# Reshaping an antibody against a Rieske domain

A serine in a loop near the start of the target chain sits at the hub of this site, hydrogen bonding to the binder through both its side chain and its backbone. The target is a Rieske 2Fe-2S domain-containing protein from a Gammaproteobacteria bacterium, and the binder is an antibody Fv. Every structure here, and every gain, loss or tie, is a computed estimate rather than a measurement.

Target: MPEIRVSQLLKEGESIALKEDDQHILLCRIGGKYHAVSNICSHARVLLSKGRLRGTTITCPLHGARFDVTSGKCLGGPAFQDIASYSVSNEDNEIIIATDG

Starting binder: VH: QVQLVQSGAEVKETGESLNISCKVSGNSSTNFYISWVRQMPGNGLEWMGRIYYFELNTNYRPSFQGHVTISADKSTSTAYLQWRSLKASDTAMYYCARQPALIRRKRKKPRLTVIWGQGTMVTVSS VL: EIVMTQSPLTLPVTPGAPASISCRSSQSLEISEGLTALDWYLQKPGQSPQLLIYLVSNRASGVPDRFSGSGSGTDFTLKISRVEAEDVGVYYCMQRGDLYDFGQGTRLEIK

Modelled complex:
């Protein structure tokens, strides 16, 4: 159903903030693989891309909530809810993010 | 339709500052990069750096880091390439290019489109 | 930086004949499983560059199917099945997996 095709390539450890319609997505490259999660912190409703990505952990810039970008799992801080995680695949040498349909 | 229109040709002297522009028209999306590419007379293409329009973060080829500044102004939909102090070796054609970070969200398979500006010739005499 | 080496640097071609341009990178351009960061551009005389092929083998919008790309790892090829007069210009390969690097260019000429 809905798919986002990404033409930008990332260095290892980089992330990019994407906004499509009302969806904010954080796309990351870690261990040579791409991962996509909601770019909205579940605690403070701010963009996670403004924070610091270290290893697989993104730290929200406002109050320090932490999330695993490979899964969307909340790791601590004032947040207690996971963020959405999206499937990422390679088809025809392109990166495809499957959003919820 | 998307167009990139660059500022006009410049004739400058060594040590002068310069700001050339690249106006993006016909597009409301923010998920794109603007790259700057240099082509010295009789030579090939050389990527200089880029700015991500959505978050305004930049990346530079190391050899250009500190020599040029790339920026953008969202209110005018314009990207800039700036020199604080030009060198004679800055004589070249400068292109801006727009590459979307997203191709599309819907099911149809559009192909990637990279739009280029017309170029800005910069001549720096000593 | 990744050194991108093209051959030949000048390619004279009889109209209607096939052409082949080689590009070799100093390191693998495979950035993730199934994803290889190699594009091809054409700069026609007096014009801005235009994208021809992205990610090894995908034709950009409006590019005729006589253009095709192939390769993997460090070795890549652009092929034109039947060269036409409008194909004259300089062809560049470019890697975009970590920053961008262009090859030195291949000037295609009609002889």
């Amino acid at each position: 159903m809905p798919e986002i095709r990404v033409s930008q390539l990332l260095k290892e450890g980089e992330s990019i903030a994407l906004k499509e319609d009302d969806q904010h997505i954080l796309l990351c490259r870690i261990g040579g693989k791409y991962h996509a999660v909601s770019n909205i912190c579940s605690h403070a409703r701010v963009l996670l891309s403004k924070g610091r990505l270290r290893g697989t952990t993104i730290t929200c810039p406002l109050h320090g909530a932490r999330f695993d970008v490979t899964s969307g799992k909340c790791l601590g801080g004032p947040a207690f809810q996971d963020i959405a995680s999206y499937s990422v695949s390679n088809e025809d040498n392109e990166i495809i993010i499957a959003t919820d349909g | 339709q998307v167009q990139l229109v660059q500022s006009g040709a410049e004739v400058k002297e060594t040590g002068e500052s310069l700001n050339i522009s690249c106006k993006v028209s016909g597009n409301s999306s923010t998920n794109f990069y603007i790259s700057w590419v240099r082509q010295m007379p009789g030579n090939g293409l050389e990527w200089m750096g880029r700015i991500y329009y959505f978050e305004l973060n930049t990346n530079y080829r190391p050899s250009f880091q500190g020599h040029v500044t790339i920026s953008a102004d969202k209110s005018t939909s314009t990207a800039y390439l700036q020199w604080r102090s030009l060198k004679a070796s800055d004589t070249a054609m400068y292109y801006c290019a727009r590459q979307p970070a997203l191709i599309r969200r819907k099911r149809k398979k559009p192909r990637l489109t990279v739009i280029w500006g017309q170029g800005t010739m910069v001549t720096v005499s000593s | 930086e990744i050194v991108m080496t093209q051959s030949p640097l000048t390619l004279p071609v009889t109209p209607g004949a096939p052409a082949s341009i080689s590009c070799r990178s100093s390191q693998s351009l495979e950035i993730s499983e199934g994803l290889t960061a190699l594009d091809w551009y054409l700069q026609k005389p007096g014009q801005s560059p235009q994208l021809l092929i992205y990610l090894v083998s995908n034709r950009a919008s409006g590019v005729p199917d006589r253009f095709s790309g192939s390769g993997s790892g460090t070795d890549f090829t652009l092929k034109i099945s039947r060269v036409e007069a409008e194909d004259v210009g300089v062809y560049y390969c470019m890697q975009r997996g970590d920053l961008y690097d262009f090859g030195q260019g291949t000037r295609l000429e009609i002889k």

Numbering runs sequentially along each chain. Residues marked VH or VL are the binder's, and all others are the target's. Each variant is built on the running best and compared with it.

## VH: Y to I at position 52, F to L at 54, E to L at 55

Q: In CDR-H2, VH Y52 rests on I16 and hydrogen bonds to the A17 backbone. VH F54 covers A17 and K19, and VH E55 lies against A17 and bonds to S49. How would these swaps change engagement?

A: They are predicted to weaken it greatly. No reliable pose emerges. Losing both rings and the polar groups probably undermines this patch, though no single swap can be blamed.

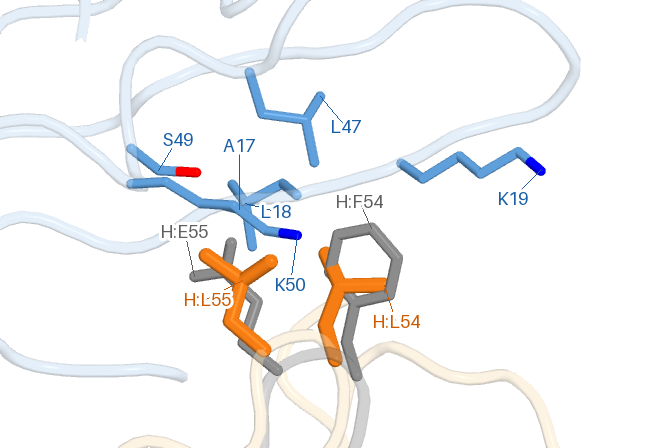
VH E to L at position 55 and F to L at 54 appear near A17, K19 and S49, with old side chains gray, new ones orange and target residues blue. In every panel, a dashed line is a polar contact in that particular model; a bond that most other predictions lack is treated as absent in the text.

## VH: R to S at position 50, R to T at 105; VL: G to S at 97

Q: VH R50 grazes Q8 and E14, VH R105 grazes E3, and VL G97 brushes L10, K11 and R29. With these swaps, would the complex be more or less stable?

A: About equally stable, by prediction, so the starting design stays. VH S50 and VH T105 hold no lasting contact, VL S97 skims K11, and VH P110 settles on R5. The old contacts were probably too faint to matter much.

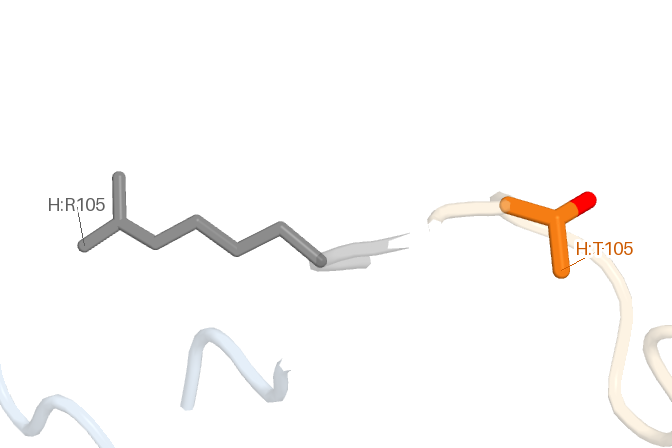
VH R to T at position 105 is shown with the old binder overlaid on the new pose and no target residue near enough to draw.

## VH: Y to N at position 33

Q: VH Y33, in CDR-H1, lies against Q8 and I16. I'm curious: does this swap leave the target bound more firmly?

A: Yes, far more firmly in the prediction, and this becomes the running best. VH N33 gives up I16 and hydrogen bonds to Q8. A compact amide likely suits the glutamine better than a bulky ring does.

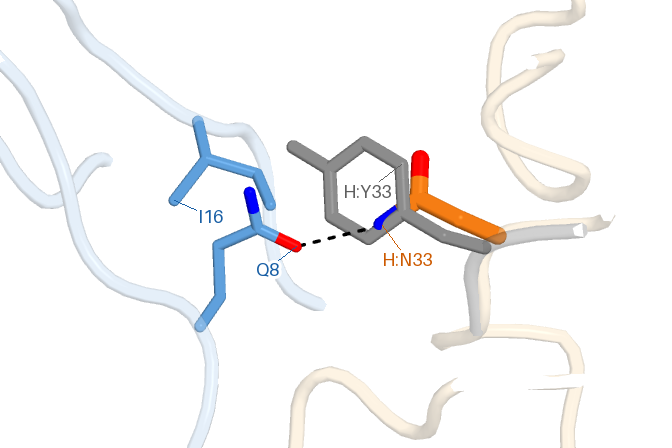
VH Y to N at position 33 appears with Q8 and I16.

## VH: N to Y at position 31, L to T at 112; VL: L to W at 35

Q: VH N31 hydrogen bonds to the K19 backbone, VH L112 grazes S7, and VL L35 rests on N93 and I95. I'm deciding whether to order this variant. Does it bind better or worse?

A: Far worse; predicted binding drops. VL W35 spreads over Y34, S89, N90 and N93 to I95, and VH T112 still grazes S7. VH Y31 leans on L18 and K19 but loses the backbone bond, a plausible cost that this variant does not isolate.

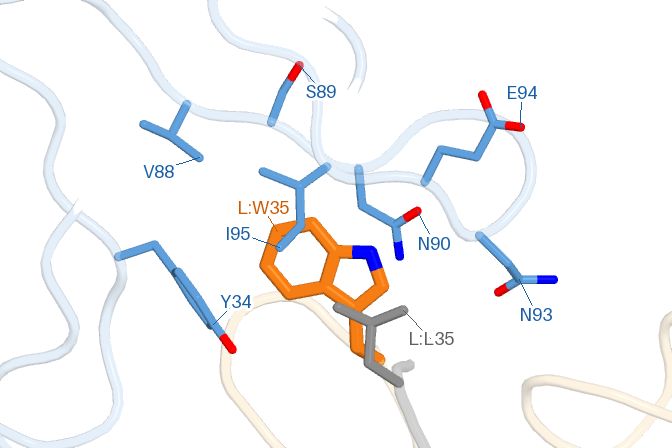
VL L to W at position 35 appears among Y34, N90, N93 and I95.

## VH: N to E at position 31, A to Y at 101; VL: R to V at 96

Q: VH N31 bonds to the K19 backbone, VH A101 pairs its backbone with S7 and Q8, and VL R96 bonds to the S7 backbone and touches L9. How would these swaps change engagement?

A: Predicted engagement weakens sharply. VH Y101 covers Q8, I16 and L18, but VH E31 only skims K19, VL V96 only skims L9, and VH Y52 releases the A17 backbone. The added packing apparently cannot replace the lost hydrogen bonds.

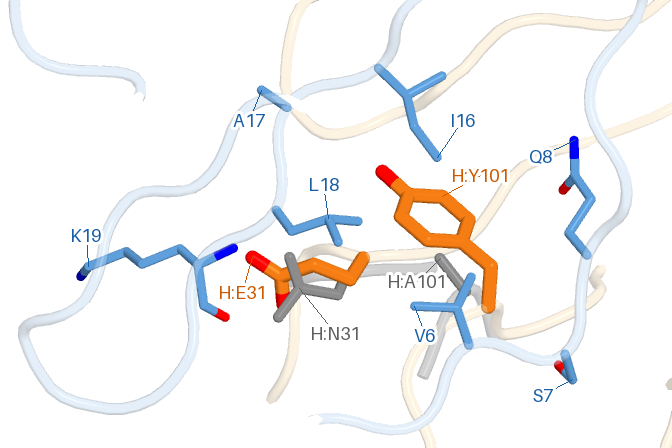
VH A to Y at position 101 and N to E at 31 appear with S7, Q8, I16, L18 and K19.

## VH: R to Y at position 104

Q: VH R104, in CDR-H3, forms a salt bridge with E20. With this swap, would the complex be more or less stable?

A: Less stable, as modelled. VH Y104 lies against E20, and VH I103 gains contact with R5. In this setting, the ring probably fails to repay the lost charge pair.

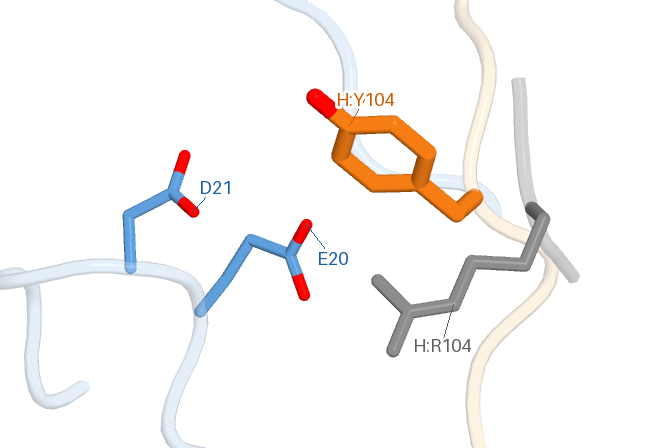
VH R to Y at position 104 appears beside E20 and D21.

## VL: S to V at position 57

Q: VL S57, in CDR-L2, brushes N93. Does this swap leave the target bound more firmly?

A: No, less firmly by prediction. VL V57 brushes N93 too, so the contacts do not explain the drop.

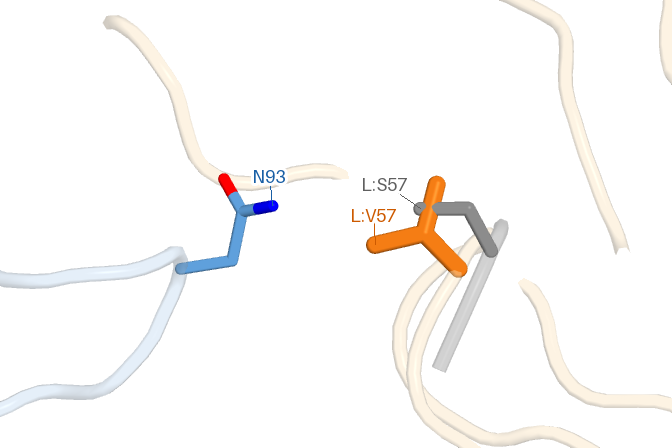
VL S to V at position 57 appears near N93.

## VL: D to Y at position 98

Q: VL D98, in CDR-L3, lies against K11 and forms a salt bridge with it. Before I order this variant, does it bind better or worse?

A: Worse; expected binding falls. VL Y98 touches K11 and E14, while VL R96 slips off L9. The lysine seems to prefer an opposite charge to a neutral ring.

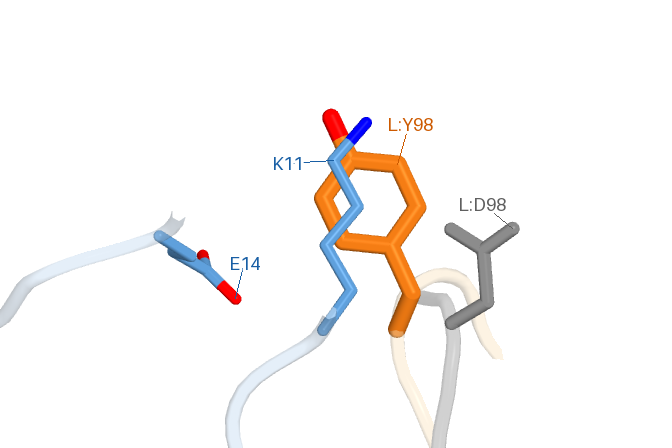
VL D to Y at position 98 appears with K11 and E14.

## VH: L to Y at position 102

Q: VH L102, in CDR-H3, sits among I4, V6, L18 and E20. How would this swap change engagement?

A: It weakens predicted engagement. VH Y102 hydrogen bonds to E20 and the K19 backbone but leaves V6, and VH P100, VH A101 and VH I103 each lose a contact with S7. The larger side chain may push the loop out of place.

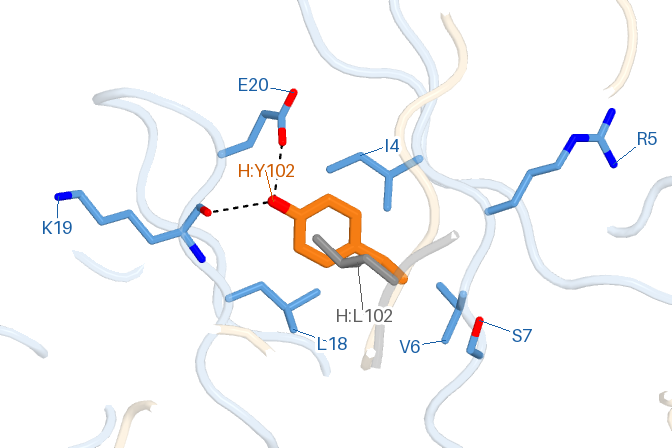
VH L to Y at position 102 appears among I4, V6, L18, K19 and E20.

## VH: P to L at position 100

Q: The backbone of VH P100 hydrogen bonds to S7. With this swap, would the complex be more or less stable?

A: It is computed to be less stable. VH L100 keeps that bond, but VH A101 loses its bond to the S7 side chain and VL D98 loses its salt bridge. Proline's rigidity may help hold CDR-H3 in shape.

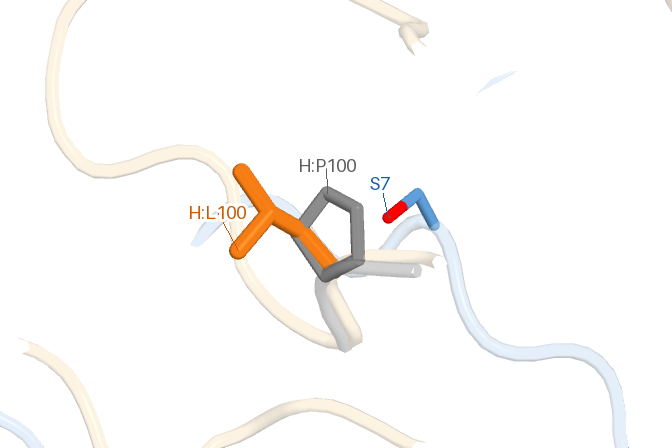
VH P to L at position 100 appears beside S7.

## VH: Y to E at position 52, L to K at 102; VL: S to A at 57

Q: VH Y52 holds I16 and the A17 backbone, VH L102 touches I4, V6, L18 and E20, and VL S57 brushes N93. I wonder, do these swaps leave the target bound more firmly?

A: No, much less firmly in the model. VH K102 forms a salt bridge with E20 but leaves V6 and L18, VH E52 hardly reaches I16, and VL A57 has no lasting contact. Charges probably fit these nonpolar patches poorly, though the swaps are not separated.

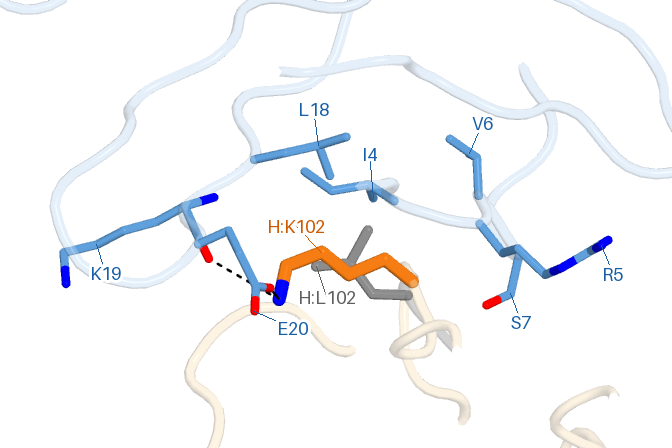
VH L to K at position 102 appears among I4, V6, L18, K19 and E20.

## VH: R to Y at position 104, R to Y at 105; VL: I to D at 31

Q: VH R104 pairs with E20, and VH R105 lies on E3 and bonds to its backbone. VL I31 touches L9 and bonds through its backbone to R29. Should I order this variant: does it bind better or worse?

A: Better; predicted binding improves, and all these swaps enter the running best. VH Y104 pairs backbones with R5, and VH Y105 does so with E3 while touching I4, E20 and Q23. VL D31 meets R29 and hydrogen bonds to Y34, and VL S32 bonds to R29 and G32.

Longer pairing along the target's first strand and an acid near R29 may both help. VH Y104 was unfavorable alone, so the gain appears to depend on its companions.

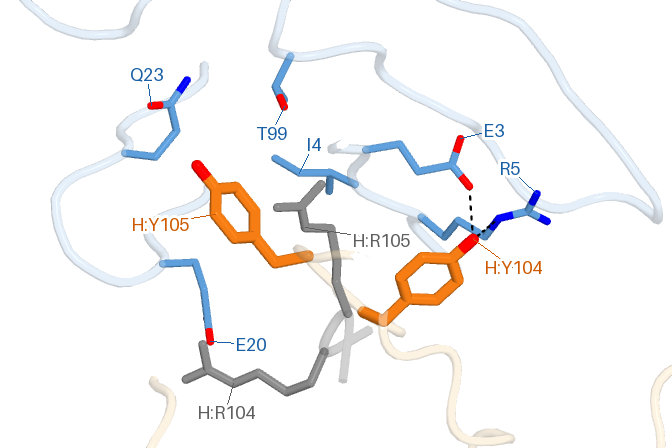
VH R to Y at positions 104 and 105 appears with E3, I4, R5, E20 and Q23, the old binder overlaid on the new pose.

## VL: V to Y at position 56

Q: VL V56, in CDR-L2, grazes N93. How would this swap change engagement?

A: Modelled engagement weakens. VL Y56 rests on N93 and VL D31 gains a salt bridge with R29, so the contacts offer no clear reason.

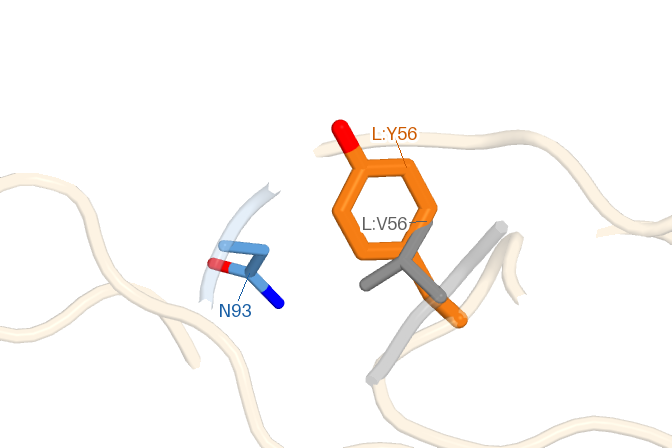
VL V to Y at position 56 appears beside N93.

## VH: N to L at position 33

Q: VH N33 hydrogen bonds to Q8. With this swap, would the complex be more or less stable?

A: Less stable, the prediction says. VH L33 only skims Q8, and VH E55 loses its bond to S49. Leucine is close to asparagine in size, which suggests the polar amide matters here.

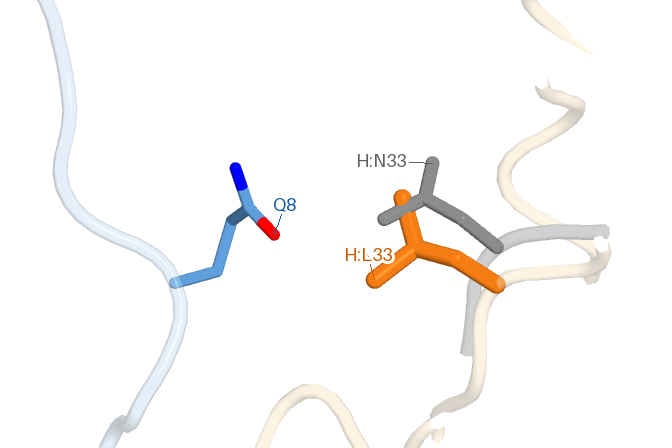
VH N to L at position 33 appears beside Q8.

## VH: N to E at position 31

Q: VH N31 rests on L18 and hydrogen bonds to the K19 backbone. Does this swap alone leave the target bound more firmly?

A: No, predicted binding is far weaker. VH E31 merely brushes A17, and VH F54 comes off K19. The short amide probably fits the backbone in a way that neither glutamate nor the earlier tyrosine can match.

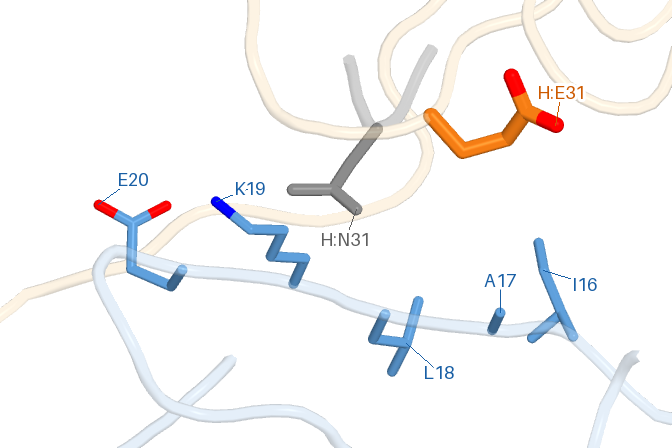
VH N to E at position 31 appears along the strand from I16 to E20.

## VH: L to A at position 102

Q: In the running best, VH L102 lies against I4. If I order this variant, should it bind better or worse?

A: Better; computed binding rises, making this the running best. VH A102 nestles against V6 and L18, VH A101 regains its backbone pairing with Q8, and VL D31 forms a salt bridge with R29. A small side chain likely lets the loop sit closer, consistent with the poorer tyrosine and lysine variants.

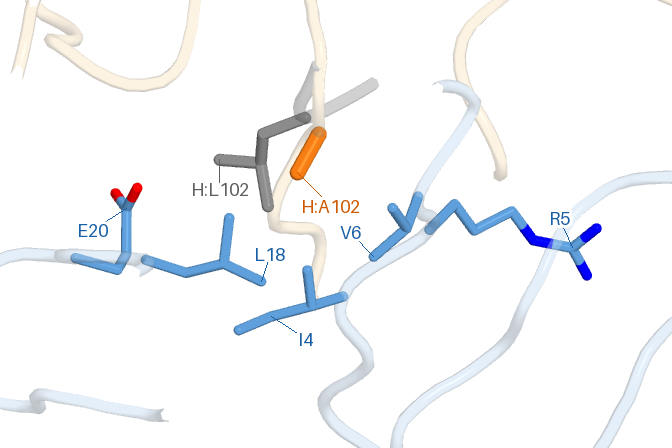
VH L to A at position 102 appears among I4, V6, L18 and E20.

## VL: Y to G at position 54

Q: VL Y54, a framework residue, now only grazes E94. How would this swap change engagement?

A: Predicted engagement is essentially unchanged, so the running best stays. VL G54 has no lasting contact, suggesting the ring adds little here.

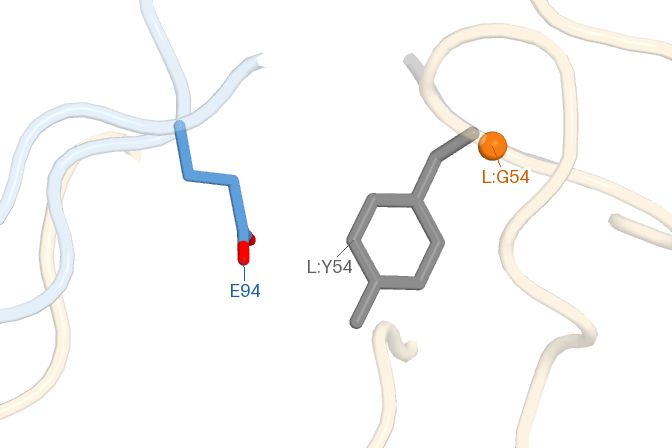
VL Y to G at position 54 appears near E94.

## The overall best design

The best design carries VH N33, VH A102, VH Y104, VH Y105 and VL D31. It is predicted to bind far better than the start, with a confidently modelled interface. Its new tyrosines have shifted: VH Y104 now rests on P2, I4 and E20, while VH Y105 engages E3 and R5.

Final binder: VH: QVQLVQSGAEVKETGESLNISCKVSGNSSTNFNISWVRQMPGNGLEWMGRIYYFELNTNYRPSFQGHVTISADKSTSTAYLQWRSLKASDTAMYYCARQPAAIYYKRKKPRLTVIWGQGTMVTVSS VL: EIVMTQSPLTLPVTPGAPASISCRSSQSLEDSEGLTALDWYLQKPGQSPQLLIYLVSNRASGVPDRFSGSGSGTDFTLKISRVEAEDVGVYYCMQRGDLYDFGQGTRLEIK

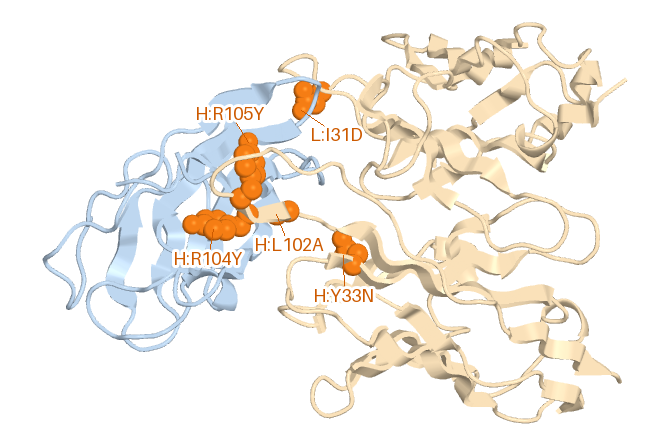
The final complex shows the target in pale blue, the binder in pale orange and the changed side chains as orange spheres.

## What this target wants

The predictions favor a CDR-H3 whose backbone pairs with E3, R5, S7 and Q8. That means proline at VH 100 and a small nonpolar residue at VH 102, facing V6 and L18. Tyrosines at VH 104 and 105 are supported only as a set with aspartate at VL 31, opposite R29.

They also favor short amides at VH 31, for the K19 backbone, and VH 33, for Q8, plus an acid at VL 98 for K11. VH Y52, VH F54, VH E55 and VL R96 seem worth keeping, though each was changed only alongside other swaps.

The modelled outcomes argue against bulk at VH 102, larger side chains at VL 56 and 57, and trading a well-placed hydrogen bond for extra packing.